# Designing a minibinder for an ArpU family phage regulator

The target was an ArpU family phage transcriptional regulator from Ligilactobacillus equi.

Target sequence: MIFDEVDQKKTADKVDTFFKKDYERLKVMASVSIGSSSYGERVSESKLNGQEERYTRKAWASQIVEAVQTAINSCDERCKNLLELRYLKNYAVWQVAQNIGYSDSMYHQLRRKACNQFADAFEVVAEPLLGDDSDLHVYK

Starting minibinder: MLLRLLRFLPPLVIIKLARLLSRFLPRRGSDPDVEVKIEPLDENRARVTVRIDGETFRFDVEITPNTTEDELERIVVKVVVKTKEEYRERRRR

Predicted structure:
């Protein structure tokens, strides 16, 4: 088959974990302050290397955060809204369901669809940054 | 007038779209039977036709002479996502 068979339920759970753990960590890394240079003071080479590493990690994390946003924006409108409310704004499940006008049952169906659309989009957008780690699918 | 029309050159758009779409082929595969055809519909729209294993998927997308590379990438991602989703649905029935 041109596309491997995906376990959509497990994929949705892996995407949920990605948002709750990895994405939260990436946001922190992307927000790290980069120190300004001091006038008239030379710093040690090890301190300069430390600041370059922090800047490189910050830039890398920022690119992944942007890829997440691009992947969300590539989903269907209802899926995008669910992902934004649930995972970016951290609304509780009942708040998201109320906002999008769905019952709890319909919410869980939409969440599975949204997470699978996200996994498809993120694999594409994040591949140059993460290689194989951009693939959040769980295969059967 | 002519300069505006020259900015909307289907071959250049088709080449960029094809290059971006080729990044989504299966990792194993050099051999999937995938064909992509892109046809302008008017000044503001094109039809992307994807053929996979004899099945055809069609998407109308908004492409204008002012479409940026970022907009093209989002269009490609949407086409890939919808193609994968619909392909999986057809195979599960």
């Amino acid at each position: 088959m041109i596309f491997d068979e995906v376990d959509q339920k497990k994929t949705a759970d892996k995407v949920d974990t990605f948002f709750k753990k990895d994405y939260e960590r990436l946001k922190v890394m992307a927000s790290v302050s980069i120190g300004s240079s001091s006038y008239g003071e030379r710093v040690s080479e090890s301190k300069l290397n430390g600041q370059e590493e922090r800047y490189t990690r910050k830039a890398w994390a920022s690119q992944i955060v942007e890829a997440v946003q691009t992947a969300i924006n590539s989903c269907d409108e209802r899926c995008k809204n669910l992902l934004e409310l649930r995972y970016l704004k951290n609304y509780a499940v009942w708040q998201v369901a109320q906002n999008i006008g769905y019952s709890d049952s319909m919410y869980h169906q939409l969440r599975r669809k949204a997470c699978n659309q996200f996994a498809d989009a993120f694999e594409v957008v994040a591949e140059p940054l993460l290689g194989d780690d951009s693939d959040l699918h769980v295969y059967k | 007038m002519l300069l505006r029309l020259l900015r909307f050159l289907p071959p250049l758009v088709i080449i960029k779209l094809a290059r971006l779409l080729s990044r989504f082929l299966p990792r194993r595969g050099s051999d999937p039977d995938v064909e992509v055809k892109i046809e302008p519909l008017d000044e503001n729209r094109a039809r992307v036709t994807v053929r996979i294993d004899g099945e055809t998927f069609r998407f109308d997308v908004e492409i204008t002479p002012n479409t940026t590379e970022d907009e093209l990438e989002r269009i490609v991602v949407k086409v890939v996502v919808k193609t994968k989703e619909e392909y999986r649905e057809r195979r599960r029935r």

Every structure here, and every gain or loss in binding, is a computational estimate rather than a measurement.

## Trial 1: Positions 78, 87 and 92

A binder with alanine in place of Lys78, asparagine in place of Tyr87 and lysine in place of Arg92 was predicted to bind less tightly than its parent, the starting design. It could not be placed reliably on the target. In the parent's third helix, Lys78 had rested on target Ser74, and Tyr87 on target Ile2 and Phe3. Shrinking both may have cost more than swapping one positive residue for another near target Lys140 could repay.

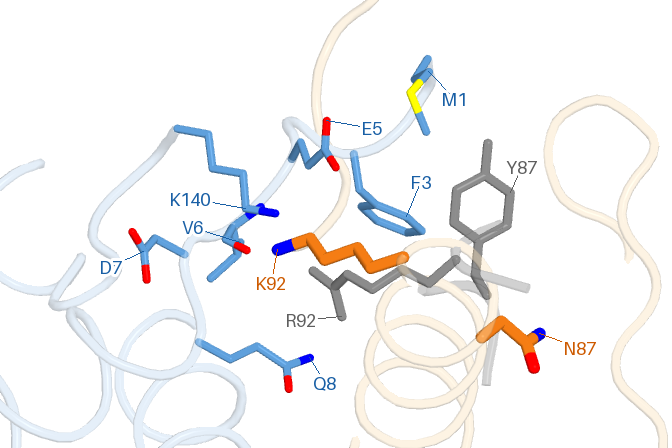
Asparagine for Tyr87 and lysine for Arg92, overlaid on the parent's pose near target Phe3 and Lys140, with old side chains gray, new ones orange and target residues blue. Only one of the repeated predictions is pictured each time, with dashes for its possible hydrogen bonds; the text counts only contacts that most of the models share.

## Trial 2: Positions 24, 87 and 91

Introducing valine in place of Phe24 and methionine in place of both Tyr87 and Arg91 impaired predicted binding. No dependable complex emerged. Phe24, in the second helix, had covered target Val124, while Arg91 had touched target Met1. Losing the rings at both 24 and 87 plausibly weakened the hydrophobic packing.

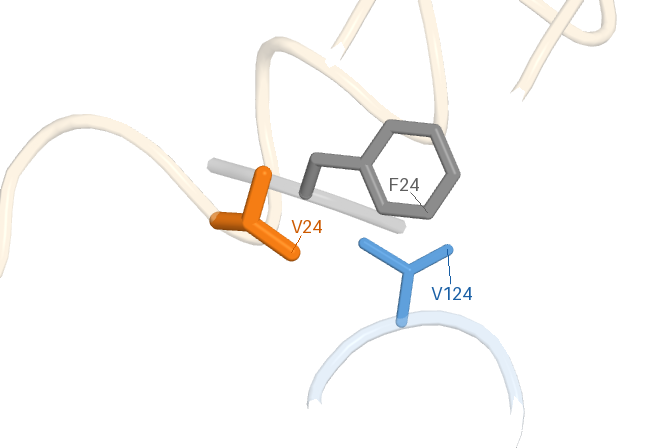
Valine in place of Phe24, with target Val124.

## Trial 3: Positions 24 and 74

The modeled complex suggested that tyrosine in place of Phe24, with glutamate in place of Arg74, tightened binding greatly. Tyr24 kept the contact with target Val124, extended it to Glu123 and Glu127, and hydrogen-bonded to Glu127. Tyrosine's ring and hydroxyl seem well suited to a hydrophobic spot bordered by acids.

In the third helix, Arg74 had only grazed the target. Glu74 lay against target Asn73, hydrogen-bonded to it and made a backbone hydrogen bond with target Ser74. Some packing on target Ile2 and Phe3 was lost elsewhere. Either substitution could have driven the gain, and both went into the new parent.

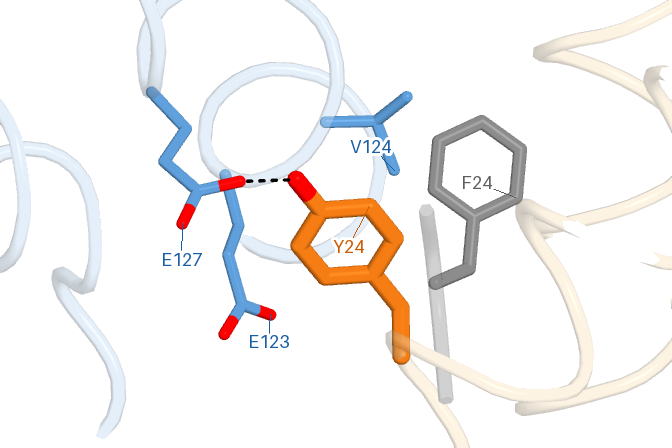
Tyrosine in place of Phe24, with target Glu123, Val124 and Glu127.

## Trial 4: Positions 24, 27 and 78

With arginine in place of Tyr24, threonine in place of Arg27 and histidine in place of Lys78, the binder fell far below the parent in predicted binding. Its position on the target was uncertain. Arginine might seem a fit for the acids near position 24, but it cannot cover target Val124 as a ring does. Threonine also could not reproduce the salt bridge from the loop residue Arg27 to target Glu123.

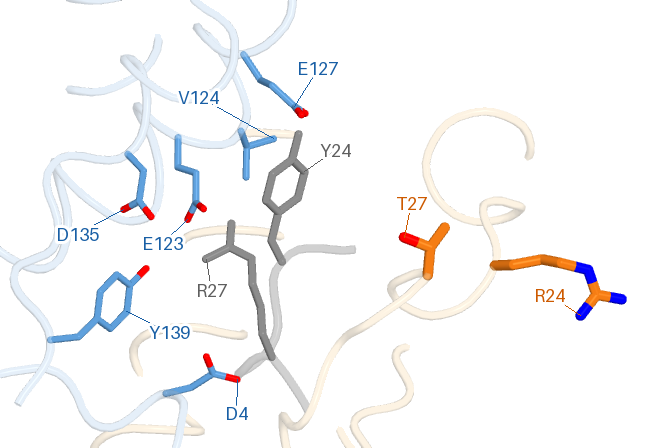
Arginine for Tyr24 and threonine for Arg27, overlaid on the parent's pose near target Asp4, Glu123, Val124 and Glu127.

## Trial 5: Positions 23 and 92

The variant with lysine in place of Arg23 and proline in place of Arg92 was expected to bind more tightly than the parent. Lys23 preserved the second helix's salt bridge to target Glu127, although Tyr24 stopped packing on that residue. Arg92 had merely brushed target Gln8, and Pro92 made no lasting contact. These contacts did not explain the gain. Both substitutions were carried forward.

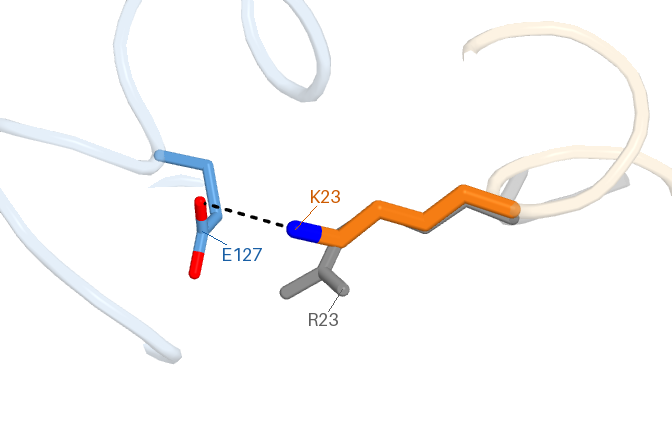
Lysine in place of Arg23, with target Glu127.

## Trial 6: Positions 74 and 84

Putting arginine in place of both Glu74 and Lys84 sharply impaired computed binding. Arg84 kept the lysine's salt bridges to target Asp120 and Glu123, but Arg74 lost the hydrogen bonds to target Asn73 and Ser74. The binder shifted, gaining contacts at target Ile2 and Phe3 while Leu20 left target Val124 and Val77 left target Val125. Losing the glutamate was a likely cause, though Arg84 may have contributed.

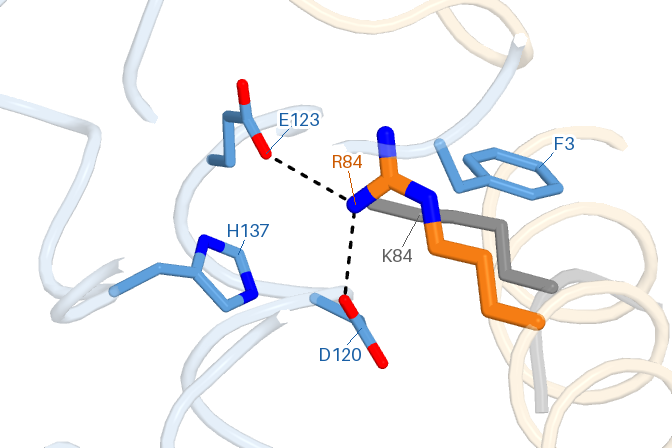
Arginine in place of Lys84, with target Asp120, Glu123 and His137.

## Trial 7: Positions 78 and 85

Modeling suggested that leucine in place of Lys78, with lysine in place of Glu85, loosened binding greatly. Glu85 had sat close to the like charge of target Asp76, so reversing it looked attractive, yet no convincing pose was found. Target Lys113 was also nearby and may have repelled the new lysine.

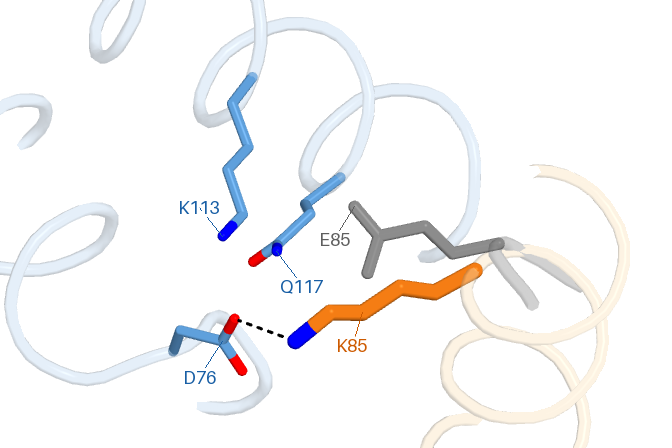
Lysine in place of Glu85, with target Asp76, Lys113 and Gln117.

## Trial 8: Positions 8, 56 and 57

With leucine in place of Phe8, valine in place of Thr56 and tyrosine in place of Phe57, the binder was predicted to underperform the parent badly. None of these positions, in the first helix and third strand, held a steady target contact before or after. Still, the binder moved toward target Ile2 and Phe3, and Leu20, Lys23 and Tyr24 lost contacts with target Val124, Glu127 and Glu123, respectively. Altered packing within the binder may have been responsible.

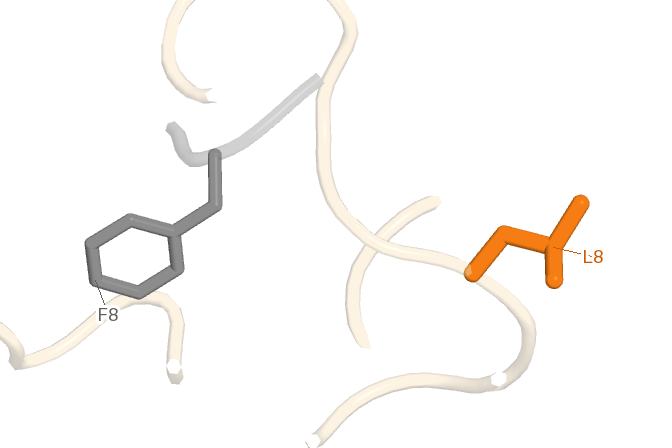
Leucine in place of Phe8, with the old binder overlaid on the new pose and no target residue near enough to draw.

## Trial 9: Positions 73, 74 and 81

A variant with histidine in place of Glu73, glutamine in place of Glu74 and histidine in place of Val81 was expected to bind far less tightly. The prediction did not settle on a trustworthy arrangement. Glu73 had been peripheral, but Val81 had nestled against target Gln117, Asp120 and Ala121, where a larger, polar ring probably fit poorly. Neutralizing Glu74 may also have weakened its hydrogen bonds.

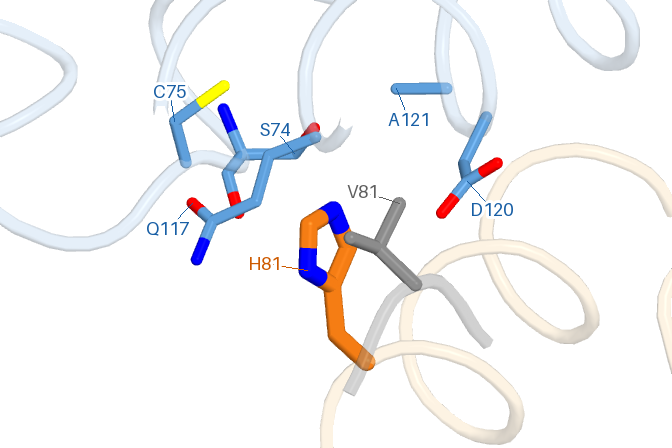
Histidine in place of Val81, with target Gln117, Asp120 and Ala121.

## Trial 10: Positions 78 and 84

Introducing phenylalanine in place of Lys78 and arginine in place of Lys84 weakened predicted binding. Phe78 failed to keep the contact with target Ser74, while Arg84 again retained the salt bridges. The pose moved: Arg27 reached target Val6 and Asp120, but Leu20 left target Val124 and Glu74 lost its hydrogen bond to target Asn73. As in trial 6, intact salt bridges at 84 did not guarantee an intact interface.

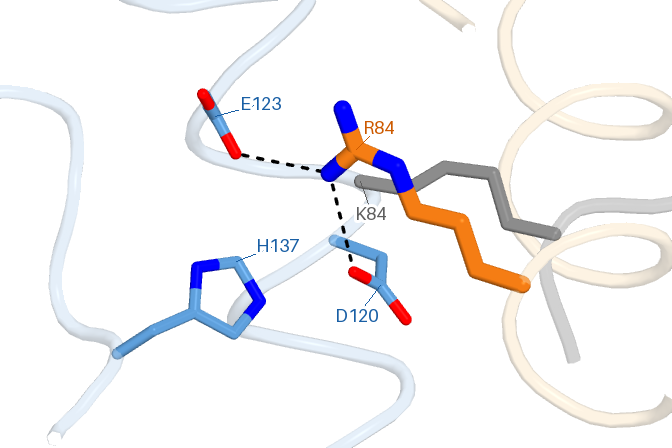
Arginine in place of Lys84, with target Asp120, Glu123 and His137.

## Trial 11: Positions 27 and 82

The calculations suggested that threonine in place of Arg27, with isoleucine in place of Lys82, loosened binding substantially. The docking became unreliable. In this parent, Arg27 had only skimmed target Asp4, and Lys82 target Asp76, so direct contacts explained little. Removing positive charge near these acids was one possible cause.

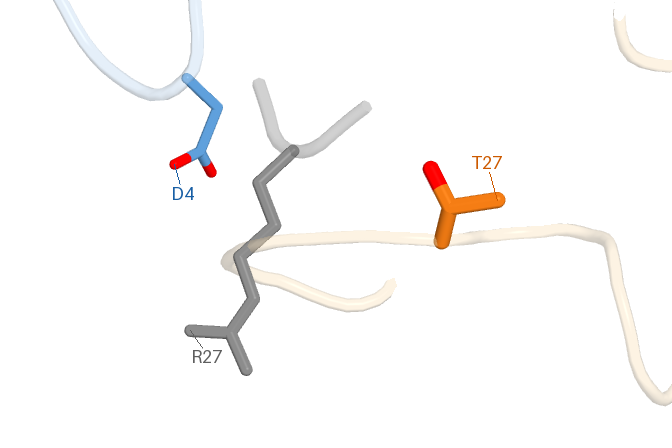
Threonine in place of Arg27, overlaid on the parent's pose near target Asp4.

## Trial 12: Positions 78, 88 and 91

With serine in place of Lys78, histidine in place of Arg88 and alanine in place of Arg91, the binder trailed far behind the parent in predicted affinity. No well-defined complex formed. Arg88, in the third helix, had made a salt bridge to target Asp120, which a shorter, mostly neutral histidine would struggle to replace. Trimming Lys78 and the lightly engaged Arg91 may have added to the loss.

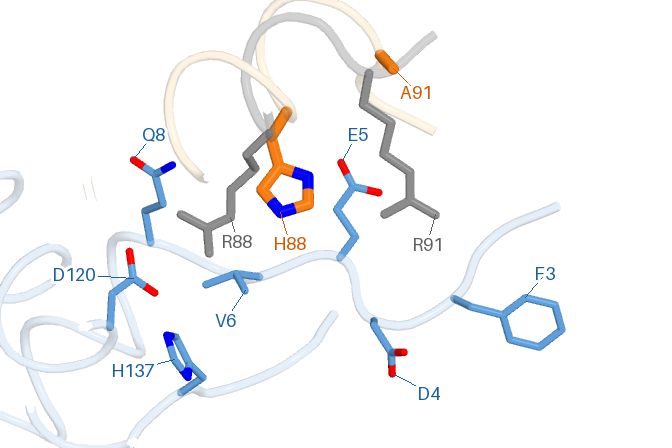
Histidine for Arg88 and alanine for Arg91, overlaid on the parent's pose near target Phe3, Asp4, Glu5 and Asp120.

## Trial 13: Positions 78 and 85

The variant with leucine in place of Lys78 and aspartate in place of Glu85 was predicted to bind less tightly than the parent. Its new contacts did not explain this. Leu78 touched target Ser74 and Cys75, and Asp85, though still near target Asp76, formed a salt bridge to target Lys113 and a hydrogen bond to Gln117.

Trial 7 had the same parent and the same leucine, with lysine at 85, and fared much worse than that parent. The milder loss here suggested that position 85 preferred an acid to a base.

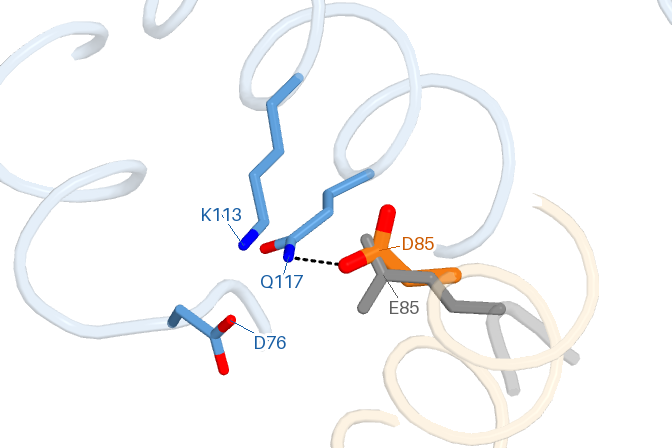
Aspartate in place of Glu85, with target Asp76, Lys113 and Gln117.

## Trial 14: Positions 24 and 91

Introducing alanine in place of Tyr24 and glutamate in place of Arg91 severely impaired modeled binding. The binder's placement was left in doubt. Alanine removed the ring that had lain on target Glu123 and Val124, and glutamate brought negative charge to a position near target Asp4 and Glu5. Either could have hurt.

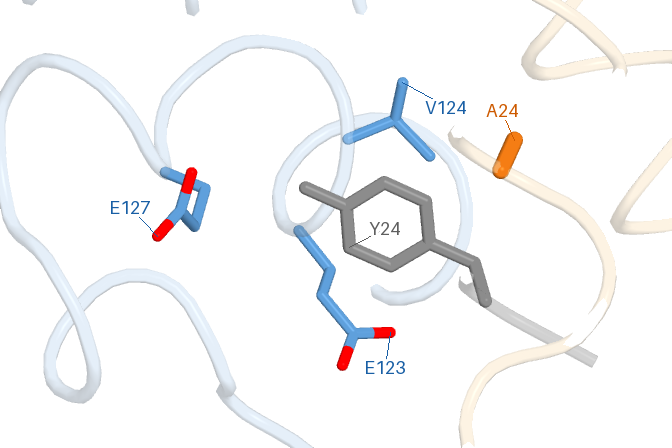
Alanine in place of Tyr24, overlaid on the parent's pose near target Glu123, Val124 and Glu127.

## Trial 15: Positions 14, 70 and 82

The modeled complex suggested that alanine in place of Ile14, glutamine in place of Asp70 and tyrosine in place of Lys82 together tightened binding. Position 14 stayed out of contact. In the third helix, Gln70 hydrogen-bonded to target Thr70, which the shorter aspartate had not engaged. Tyr82 lay against target Asp76, where lysine had made only glancing contact. These additions offered a plausible explanation, though neither was tested alone. All three substitutions entered the new parent.

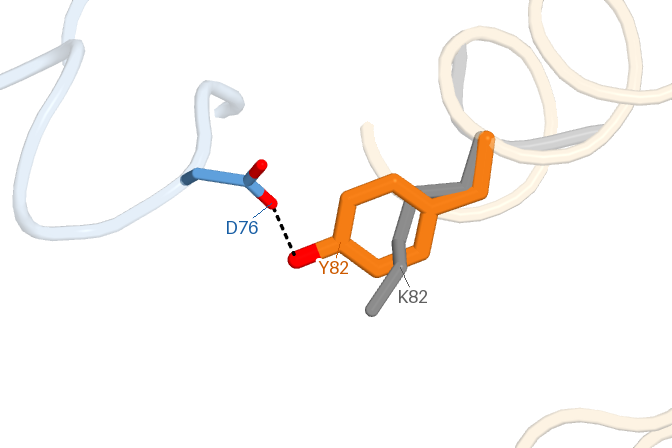
Tyrosine in place of Lys82, with target Asp76.

## Trial 16: Positions 19 and 26

With glutamate in place of Arg19 and glycine in place of Pro26, the binder was computed to fall far short of the parent. Position 19 had no stable target contact either way, but Pro26 had rested on target Phe3 and glycine did not. The binder slid, gaining some hydrophobic contacts while Gln70 and Glu74 lost their hydrogen bonds to target Thr70 and Asn73. Glycine's flexibility may have loosened the loop after the second helix.

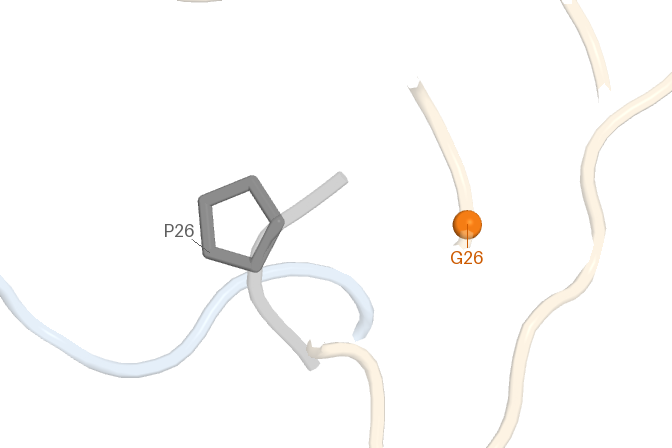
Glycine in place of Pro26, with the old binder overlaid on the new pose and no target residue within drawing range.

## Trial 17: Positions 23, 84 and 85

A binder with serine in place of Lys23, arginine in place of Lys84 and tyrosine in place of Glu85 was expected to bind much less tightly. Ser23 lost the salt bridge to target Glu127, and Arg84 took up that partner, abandoning target Asp120 and Glu123. Tyr85 lost the hydrogen bond that Glu85 made to target Gln117 in this parent. Arg27 picked up target Glu123, but Gln70, Glu74 and Tyr82 all shed contacts, suggesting a broad weakening along the third helix.

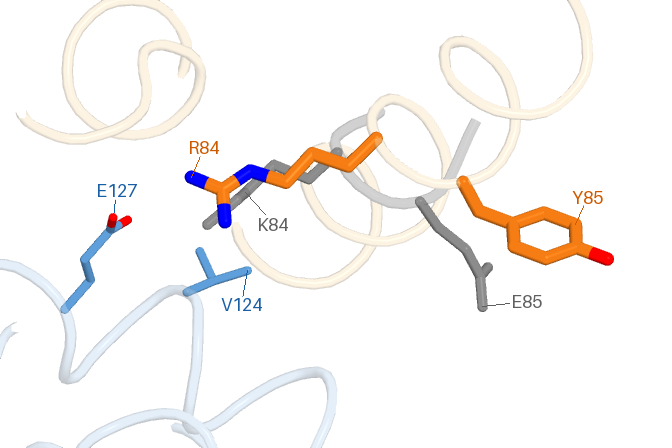
Arginine for Lys84 and tyrosine for Glu85, with the old binder overlaid on the new pose near target Val124 and Glu127.

## Trial 18: Positions 20, 28 and 85

Introducing glutamate in place of Leu20, glutamine in place of Arg28 and tyrosine in place of Glu85 greatly reduced predicted binding. No credible binding mode was found. Leu20 had packed on target Val124, a poor partner for a charged side chain, and tyrosine again removed the acid at 85. Arg28 had only grazed target Ile2 and Phe3, making it a less obvious cause.

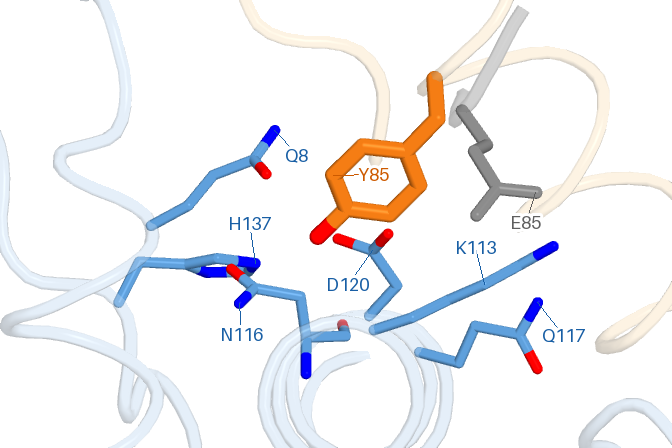
Tyrosine in place of Glu85, overlaid on the parent's pose near target Lys113, Gln117 and Asp120.

## The final design

The best design came from trial 15. It carried Tyr24 and Glu74 from trial 3, Lys23 and Pro92 from trial 5, and Ala14, Gln70 and Tyr82. It was predicted to bind far better than the start, with a confidently modeled interface.

Final sequence: MLLRLLRFLPPLVAIKLARLLSKYLPRRGSDPDVEVKIEPLDENRARVTVRIDGETFRFDVEITPNTTEQELEEIVVKVVVYTKEEYRERRPR

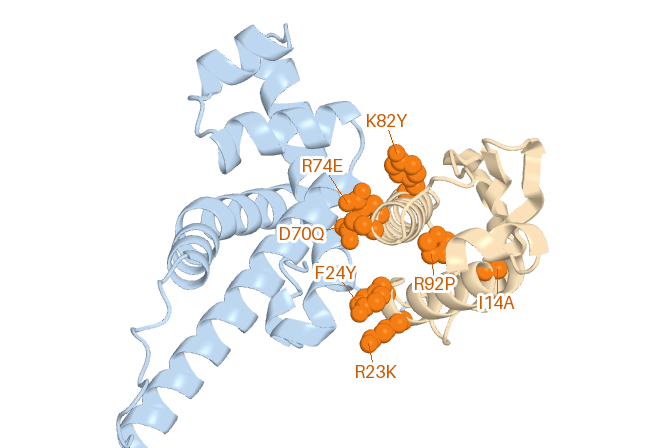
The final complex, with the target pale blue, the binder pale orange and side chains that differ from the start as orange spheres.

## What this target wants from a binder

The predictions favored hydrophobic cover for target Ala121, Val124 and Val125, supplied by binder Leu20, Val77, the compact Val81 and a ring at 24, with tyrosine in the best design. They favored positive side chains around this patch: Lys23 for target Glu127, Lys84 for target Asp120 and Glu123, and Arg88 for target Asp120.

Along the third helix, the favored designs offered hydrogen bonds from Gln70 to target Thr70, Glu74 to target Asn73 and Ser74, and Glu85 to target Gln117. Packing by Lys78 on target Ser74, Tyr82 on target Asp76 and the loop's Pro26 on target Phe3 completed the interface.

The predictions disfavored losing the ring at 24, putting a charge at 20 or bulk at 81, and giving up the acids at 74 and 85, even with target Asp76 near the latter. Every variant that replaced Lys78 or put arginine at 84 also lost ground, as did those that traded second-helix contacts for more contact with target Ile2 and Phe3. Because substitutions always came in groups, these preferences remain inferences about individual positions.